# Mutations in a minibinder designed against a bacterial DUF1364 domain-containing protein

Target sequence: MNKIRRSARGKMCTLQLFPHCSNDTETTVLCHLNTSRKGMALKSLDYFAVYGCHDCHNVIDGRVKTDIPKEEIYRCQLRALERTWSQLINDGLITINTKVS

Starting binder sequence (83 residues): GKYSVEVTIKAEDGKEEKKGEAVYESKEKMLEAGNEILDKVYDELGISLSPEERKAQYERFKKMSSTAEALLALLEFYKKLNQ

In the starting model, binder strand 1 paired with target residues L93 to S101 through backbone hydrogen bonds. Binder helices 1 and 3 and an adjoining loop covered a largely hydrophobic target surface that included Y47, F48, Y74, L78 and W85. Binder E12, E53 and R60 formed salt bridges with target R6, R75 and E82, respectively.

All structures and changes in binding described here were computed, and none was measured. Each candidate was made from, and compared with, the best design so far, called the baseline.

## The hydrophobic surface and its rim

The first candidate, V5I+Y42V, altered a strand valine that touched target T98 and a helix 1 tyrosine that lay against target L78. It was predicted to bind worse and was dropped. Its position on the target could not be modelled reliably, so loss of the tyrosine's broad surface was only one possible explanation.

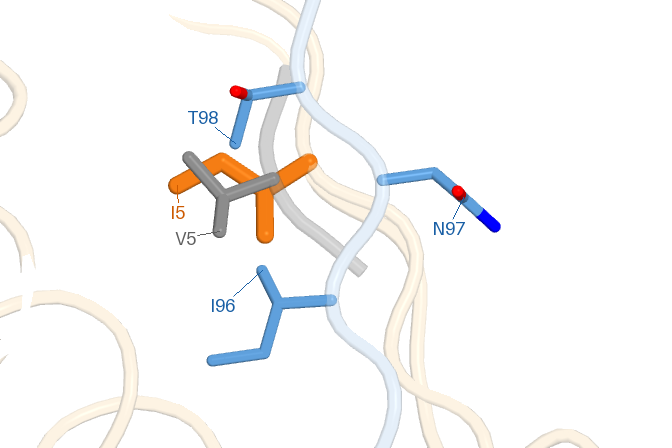
Binder V5I near target I96, N97 and T98, with the old side chain in gray, the new one in orange and target residues in blue. Dashes in these pictures mark polar contacts in a single prediction; only those that persist from model to model count as bonds in the text.

L45R put a charged side chain in helix 1, where leucine had contacted target T35, F48 and L78. The mutation was predicted to be tolerated, but was not kept. The arginine hydrogen-bonded to the backbone of target N34 and lay along T35 and Y74, which may have offset the lost hydrophobic contacts.

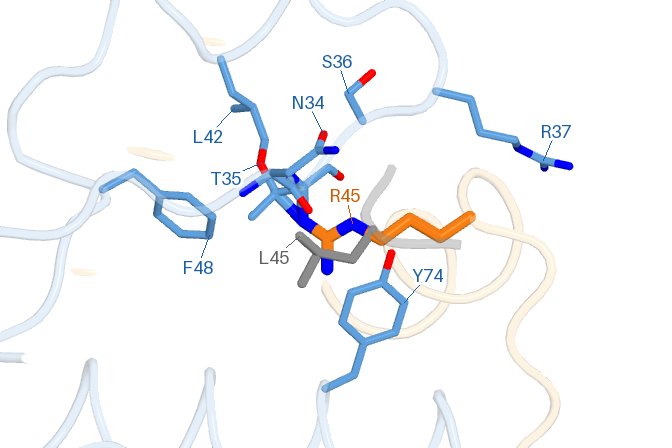
Binder L45R near target N34, T35, F48 and Y74, with the old binder overlaid on the new pose.

In E12F+I47M, the original glutamate had bonded to target R6 and the backbone of K3, while the isoleucine had rested on target Y74. Computed binding went down, and the baseline stood. No dependable complex emerged, although phenylalanine could not have preserved the salt bridge.

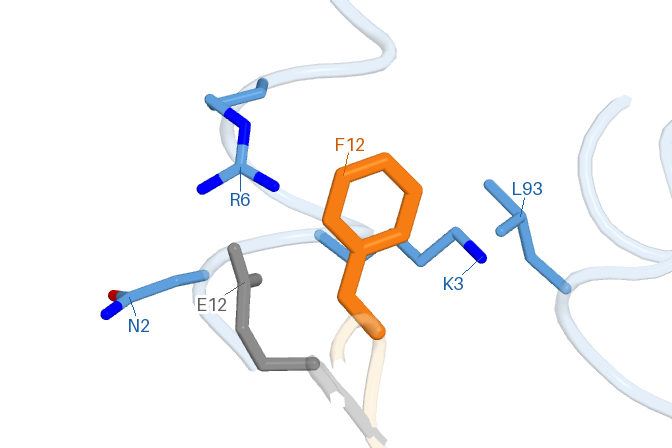
Binder E12F near target N2, K3 and R6, with the variant overlaid on the earlier pose.

L81R replaced a binder loop leucine that only grazed target L45. Predicted binding was essentially unchanged, and leucine was retained. The arginine found no lasting partner, consistent with a peripheral position.

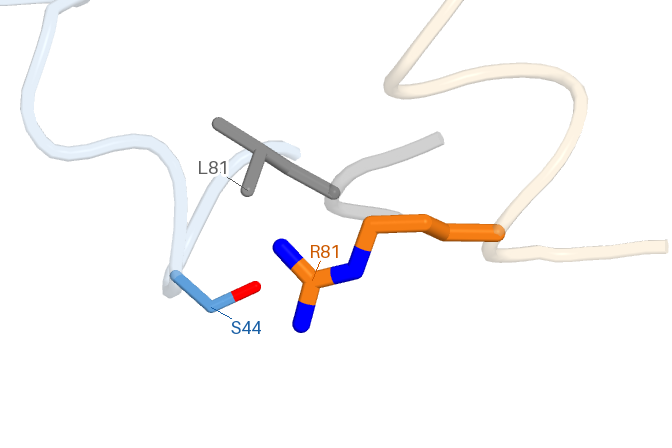
Binder L81R near target S44, with the old binder overlaid on the new pose.

## Helix 3 and the paired strand

T67V removed the hydroxyl from a helix 3 residue in faint contact with target S86 and I89. This was predicted to be advantageous, and the candidate became the baseline. The valine settled against target E82 and S86, suggesting that a nonpolar side chain of similar size fitted this helical surface more closely.

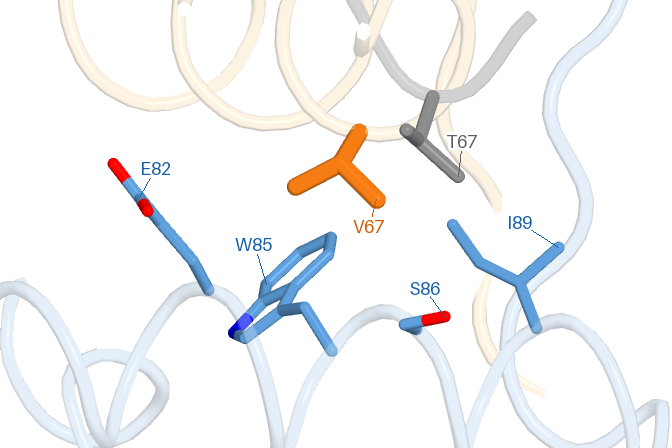
Binder T67V beside target E82, W85, S86 and I89.

V7A shortened a strand 1 side chain that, in this baseline, contacted target W85. The candidate was predicted to bind worse, so valine stayed. The complex was too uncertain to interpret, though the valine may have supplied packing that this design needed.

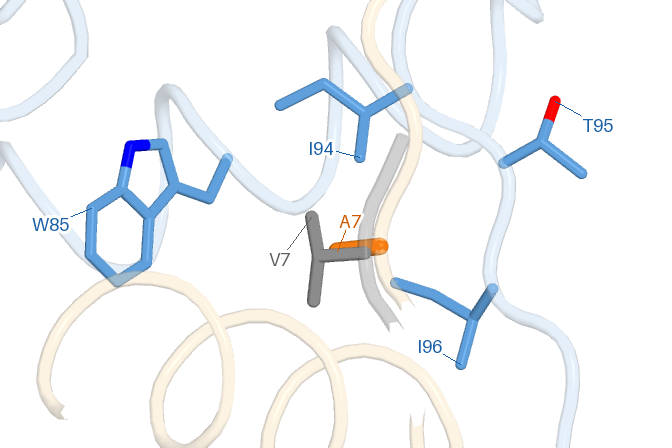
Binder V7A near target W85, I94, T95 and I96.

S4R+E6R+L75Y changed strand residues paired with target K99 and N97, along with a helix 3 leucine that skimmed target F48. The combination was predicted to be damaging and was discarded. Backbone pairing survived, but an additional hydrogen bond from binder position 4 to target K99 disappeared, and the tyrosine made no stable contact. Added positive charge near the target lysine may also have been unfavorable.

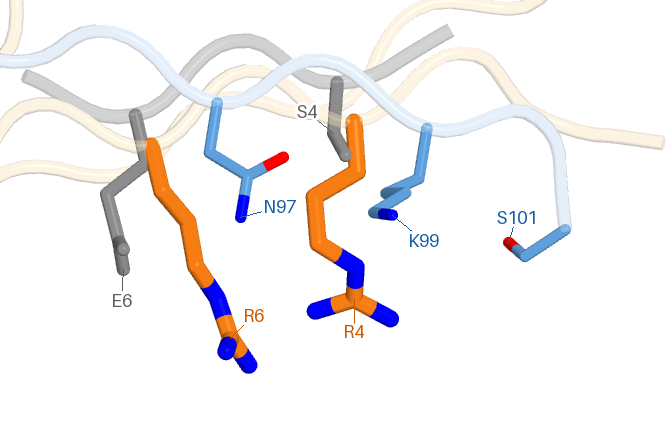
Binder S4R and E6R opposite target N97, K99 and S101.

## Helix 1 and the salt bridges

V41L+L45F+M64N enlarged two helix 1 residues and made a loop residue polar. Binder V41 had brushed target L78, L45 had touched target T35 and Y74, and M64 had met target E82. Computed binding went up, and all three mutations were carried forward. Binder L41 reached target F48, and F45 nestled among target L33, N34, T35, L42, Y74, Q77 and L78, while N64 only grazed target S86. Fuller hydrophobic packing was a plausible cause, but no mutation was tested alone.

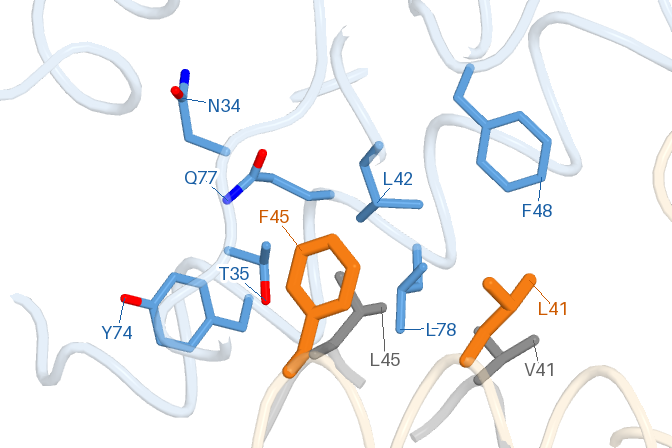
Binder L45F and V41L among target T35, L42, F48, Y74 and L78.

F45S then removed the ring from that pocket. Predicted binding held about level, and the baseline kept phenylalanine. Serine touched only target Y74, but binder L38, L41 and Y42 gained contacts with target E82, L78 and R75, respectively. The rest of helix 1 apparently compensated, which argued against crediting the preceding gain to the ring alone.

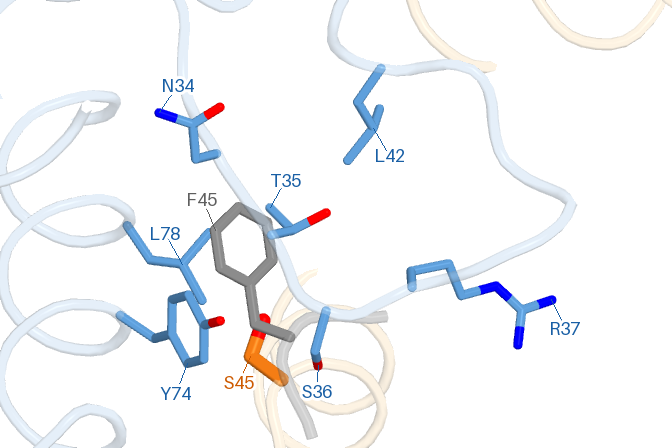
Binder F45S near target N34, T35, Y74 and L78.

E12R+E53G replaced the glutamates that bridged to target R6 and R75. This candidate was predicted to bind worse and was set aside. The arginine made only glancing contact with target M1 and N2, and the glycine had no steady partner. The loss of one or both salt bridges was the likely cost.

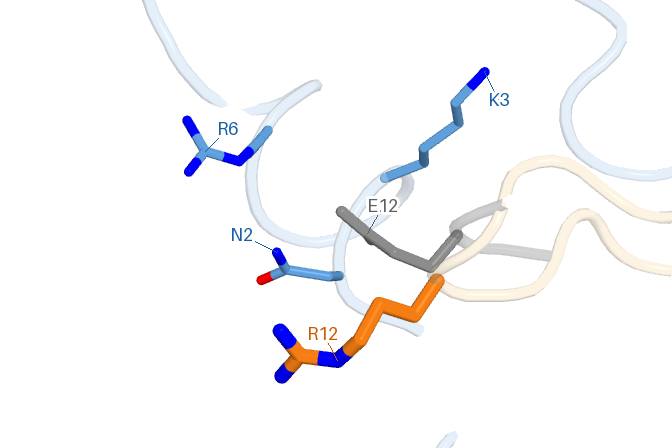
Binder E12R near target N2, K3 and R6.

## Side chains along strand 1 and helix 3

V7A was tried again, now in a baseline where the valine lay against target I96. Here it was predicted to be advantageous and was adopted. Alanine scarcely reached target T95 and I96, but binder E44 gained contacts with target S36, K38 and G39. The smaller residue may have allowed a shift that suited the remodelled helix 1, which would explain its opposite effects in the two backgrounds.

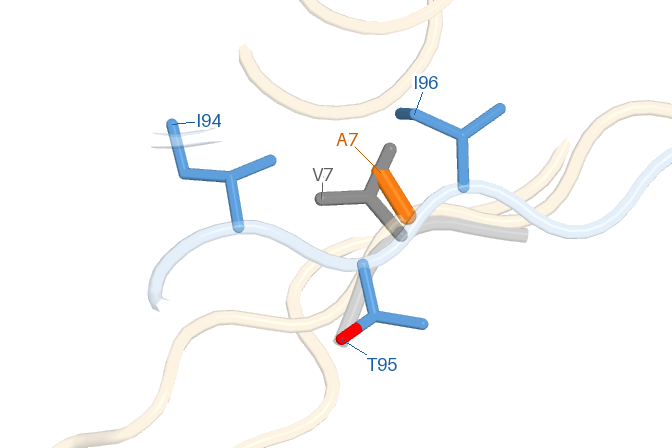
Binder V7A beside target I94, T95 and I96.

A11R+Y78Q changed a strand alanine at the edge of target K3 and a helix 3 tyrosine touching target L42. The pair was predicted to be tolerated but did not displace the baseline. Arginine remained marginal to target K3, while glutamine contacted target L45, perhaps trading one modest contact for another.

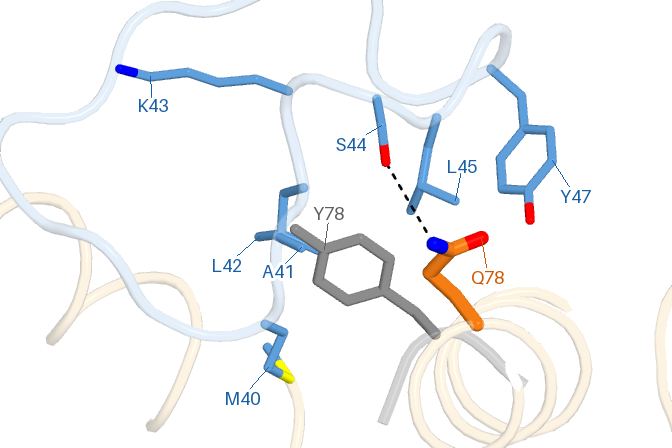
Binder Y78Q near target A41, L42, L45 and Y47.

I47V+R60H+L74F spanned several patches. Binder I47 had contacted target E71, Y74 and R75; R60 had bridged to target E82 beside the like-charged R79; and L74 had met target Y47 and W85. Computed binding fell, and none was kept. Valine lost target E71, histidine replaced the salt bridge with a hydrogen bond, and phenylalanine added target I94. The losses may have outweighed that extra packing.

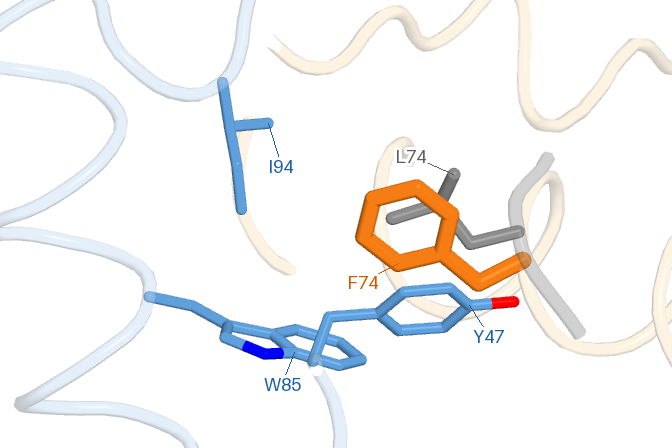
Binder L74F among target Y47, W85 and I94.

L72A+K79F altered two helix 3 residues with no persistent target contact. The candidate was predicted to bind better and became the baseline. Neither new residue engaged the target, although binder L38 and L41 gained contacts with target E82 and L78, and binder E44 formed a salt bridge with target R37. The effect was presumably indirect, and the contacts did not reveal how it arose.

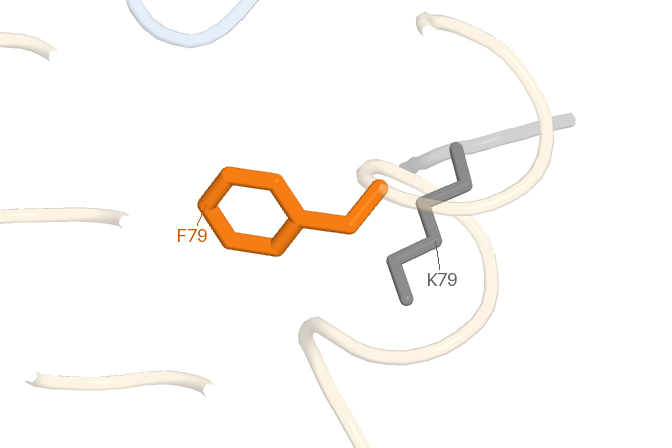
Binder K79F, with the old binder overlaid on the new pose and no target residue near enough to draw.

A7L+K10E+G14S lay in the binder's strands. A7 had lightly touched target T95 and I96, K10 had rested on target K3 and paired with the L93 backbone, and G14 had grazed target K3. Computed binding dropped sharply, and the candidate was rejected. Leucine reached target I96 and serine had no steady contact. Glutamate stayed against target K3 but lost the backbone bond, and binder I9 lost target I4. This end of the strand pairing may have loosened despite the seemingly complementary charge.

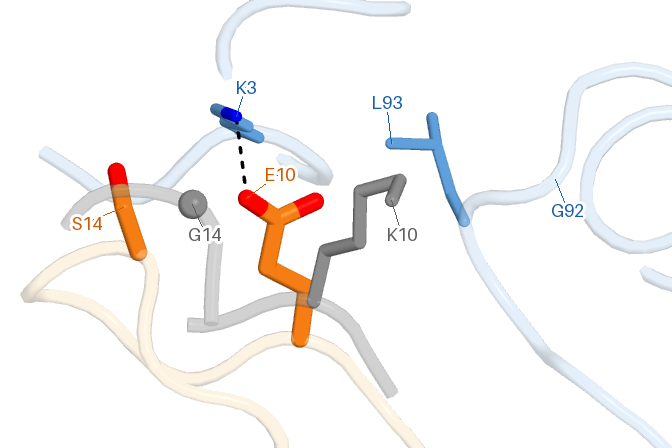
Binder K10E and G14S near target K3, G92 and L93.

A7P+L49Y replaced the same alanine, beside target T95 and I96, and a loop leucine just within reach of target R75. It was predicted to be damaging, leaving the baseline in place. Proline kept the faint contacts, while tyrosine made no stable ones. Proline lacks a backbone NH and generally suits strands poorly, so it may have strained the sheet.

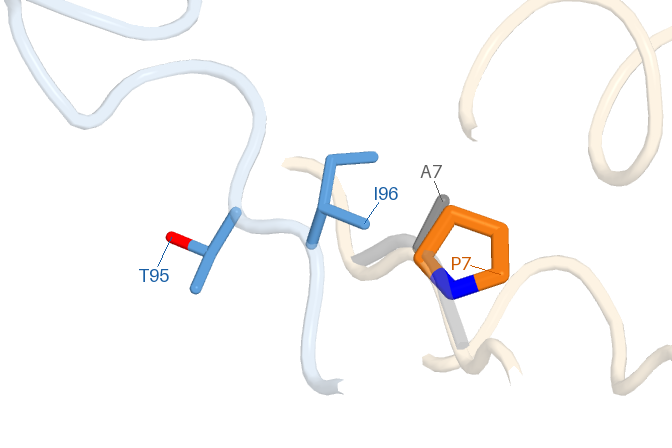
Binder A7P beside target T95 and I96.

In A11D+D39T+S66K, the alanine had brushed target K3, the helix 1 aspartate had lacked a target partner, and the helix 3 serine had touched target I89. Computed binding rose, and all three mutations entered the baseline. Lysine kept the contact with target I89, possibly through its long aliphatic segment, while the other two stayed clear of the target. Binder K19 gained target Y47, but binder K10 lost its backbone bond to target L93. The contacts did not explain the gain, and suggested that this bond was not essential.

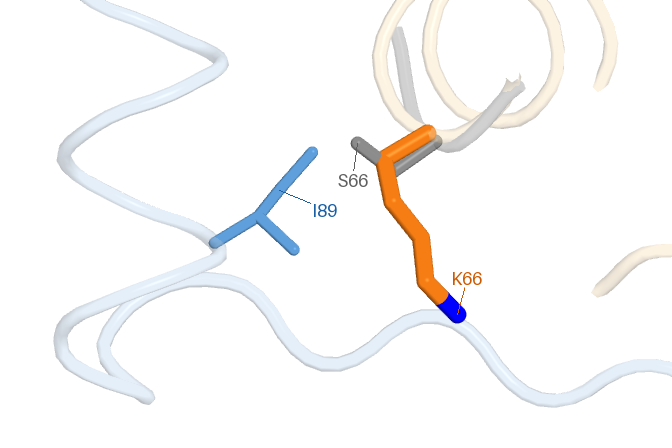
Binder S66K beside target I89.

## The junction of helices 1 and 2

F45L+I47E+E53N changed the phenylalanine lodged among target T35, F48, Y74 and L78, the isoleucine against target E71, Y74 and R75, and the glutamate bridging to target R75. The candidate was predicted to bind far worse and was dropped. Leucine kept part of the pocket, the new glutamate disengaged, and asparagine hydrogen-bonded to target E71 in place of the salt bridge. Since position 45 had earlier tolerated even serine, the mutations at 47 and 53 were the likelier causes.

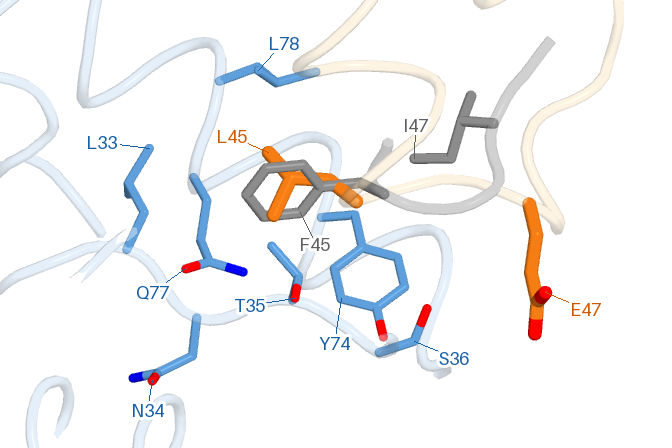
Binder F45L and I47E near target N34, T35, Y74 and L78.

F45Y added a hydroxyl to the ring in that same pocket. The mutation was predicted to be neutral, and phenylalanine remained. Tyrosine hydrogen-bonded to the backbone of target N34 and kept T35, Y74 and L78, perhaps balancing lost contact with target F48 and Q77.

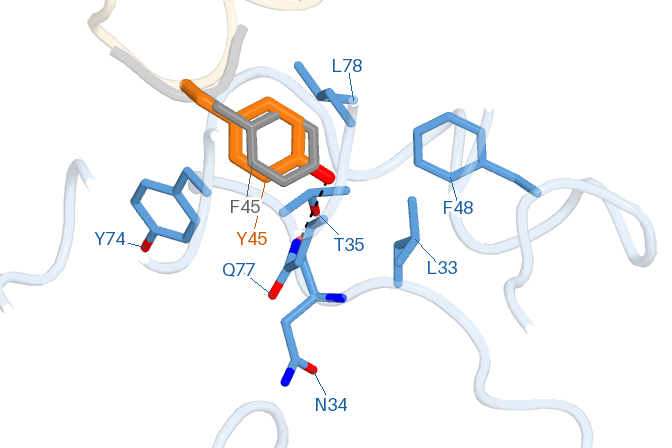
Binder F45Y among target N34, T35, F48, Y74 and L78.

## The whole interface

The best design carried V7A+A11D+D39T+V41L+L45F+M64N+S66K+T67V+L72A+K79F. It was predicted to bind far better than the starting design, and its interface was modelled with confidence.

Final binder sequence: GKYSVEATIKDEDGKEEKKGEAVYESKEKMLEAGNEILTKLYDEFGISLSPEERKAQYERFKKNSKVAEALAALLEFYFKLNQ

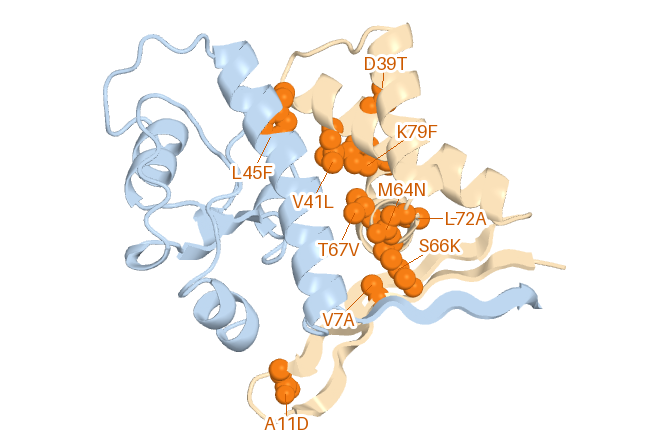
The final complex, with the target in pale blue, the binder in pale orange and side chains that differ from the start as orange spheres.

The predictions favored a binder strand whose positions 2, 4, 6 and 8 paired with target S101, K99, N97 and T95. They also favored nonpolar or aromatic residues at binder 41, 42 and 47 over target F48, Y74 and L78, valine at 67, and aliphatic residues at 70, 71, 74 and 75 around target W85. Binder position 45 made broad contacts as phenylalanine but accepted varied side chains, while the preferred size at position 7 depended on the rest of the design.

Around this core, the favored designs kept acidic residues at binder 12 and 53, facing target R6 and R75, and arginine at 60, facing target E82. The predictions disfavored candidates that removed those salt bridges, replaced binder I47, or put arginines at 4 and 6, leucine or proline at 7, or glutamate at 10. Each of these came with other mutations, so their individual costs remained uncertain.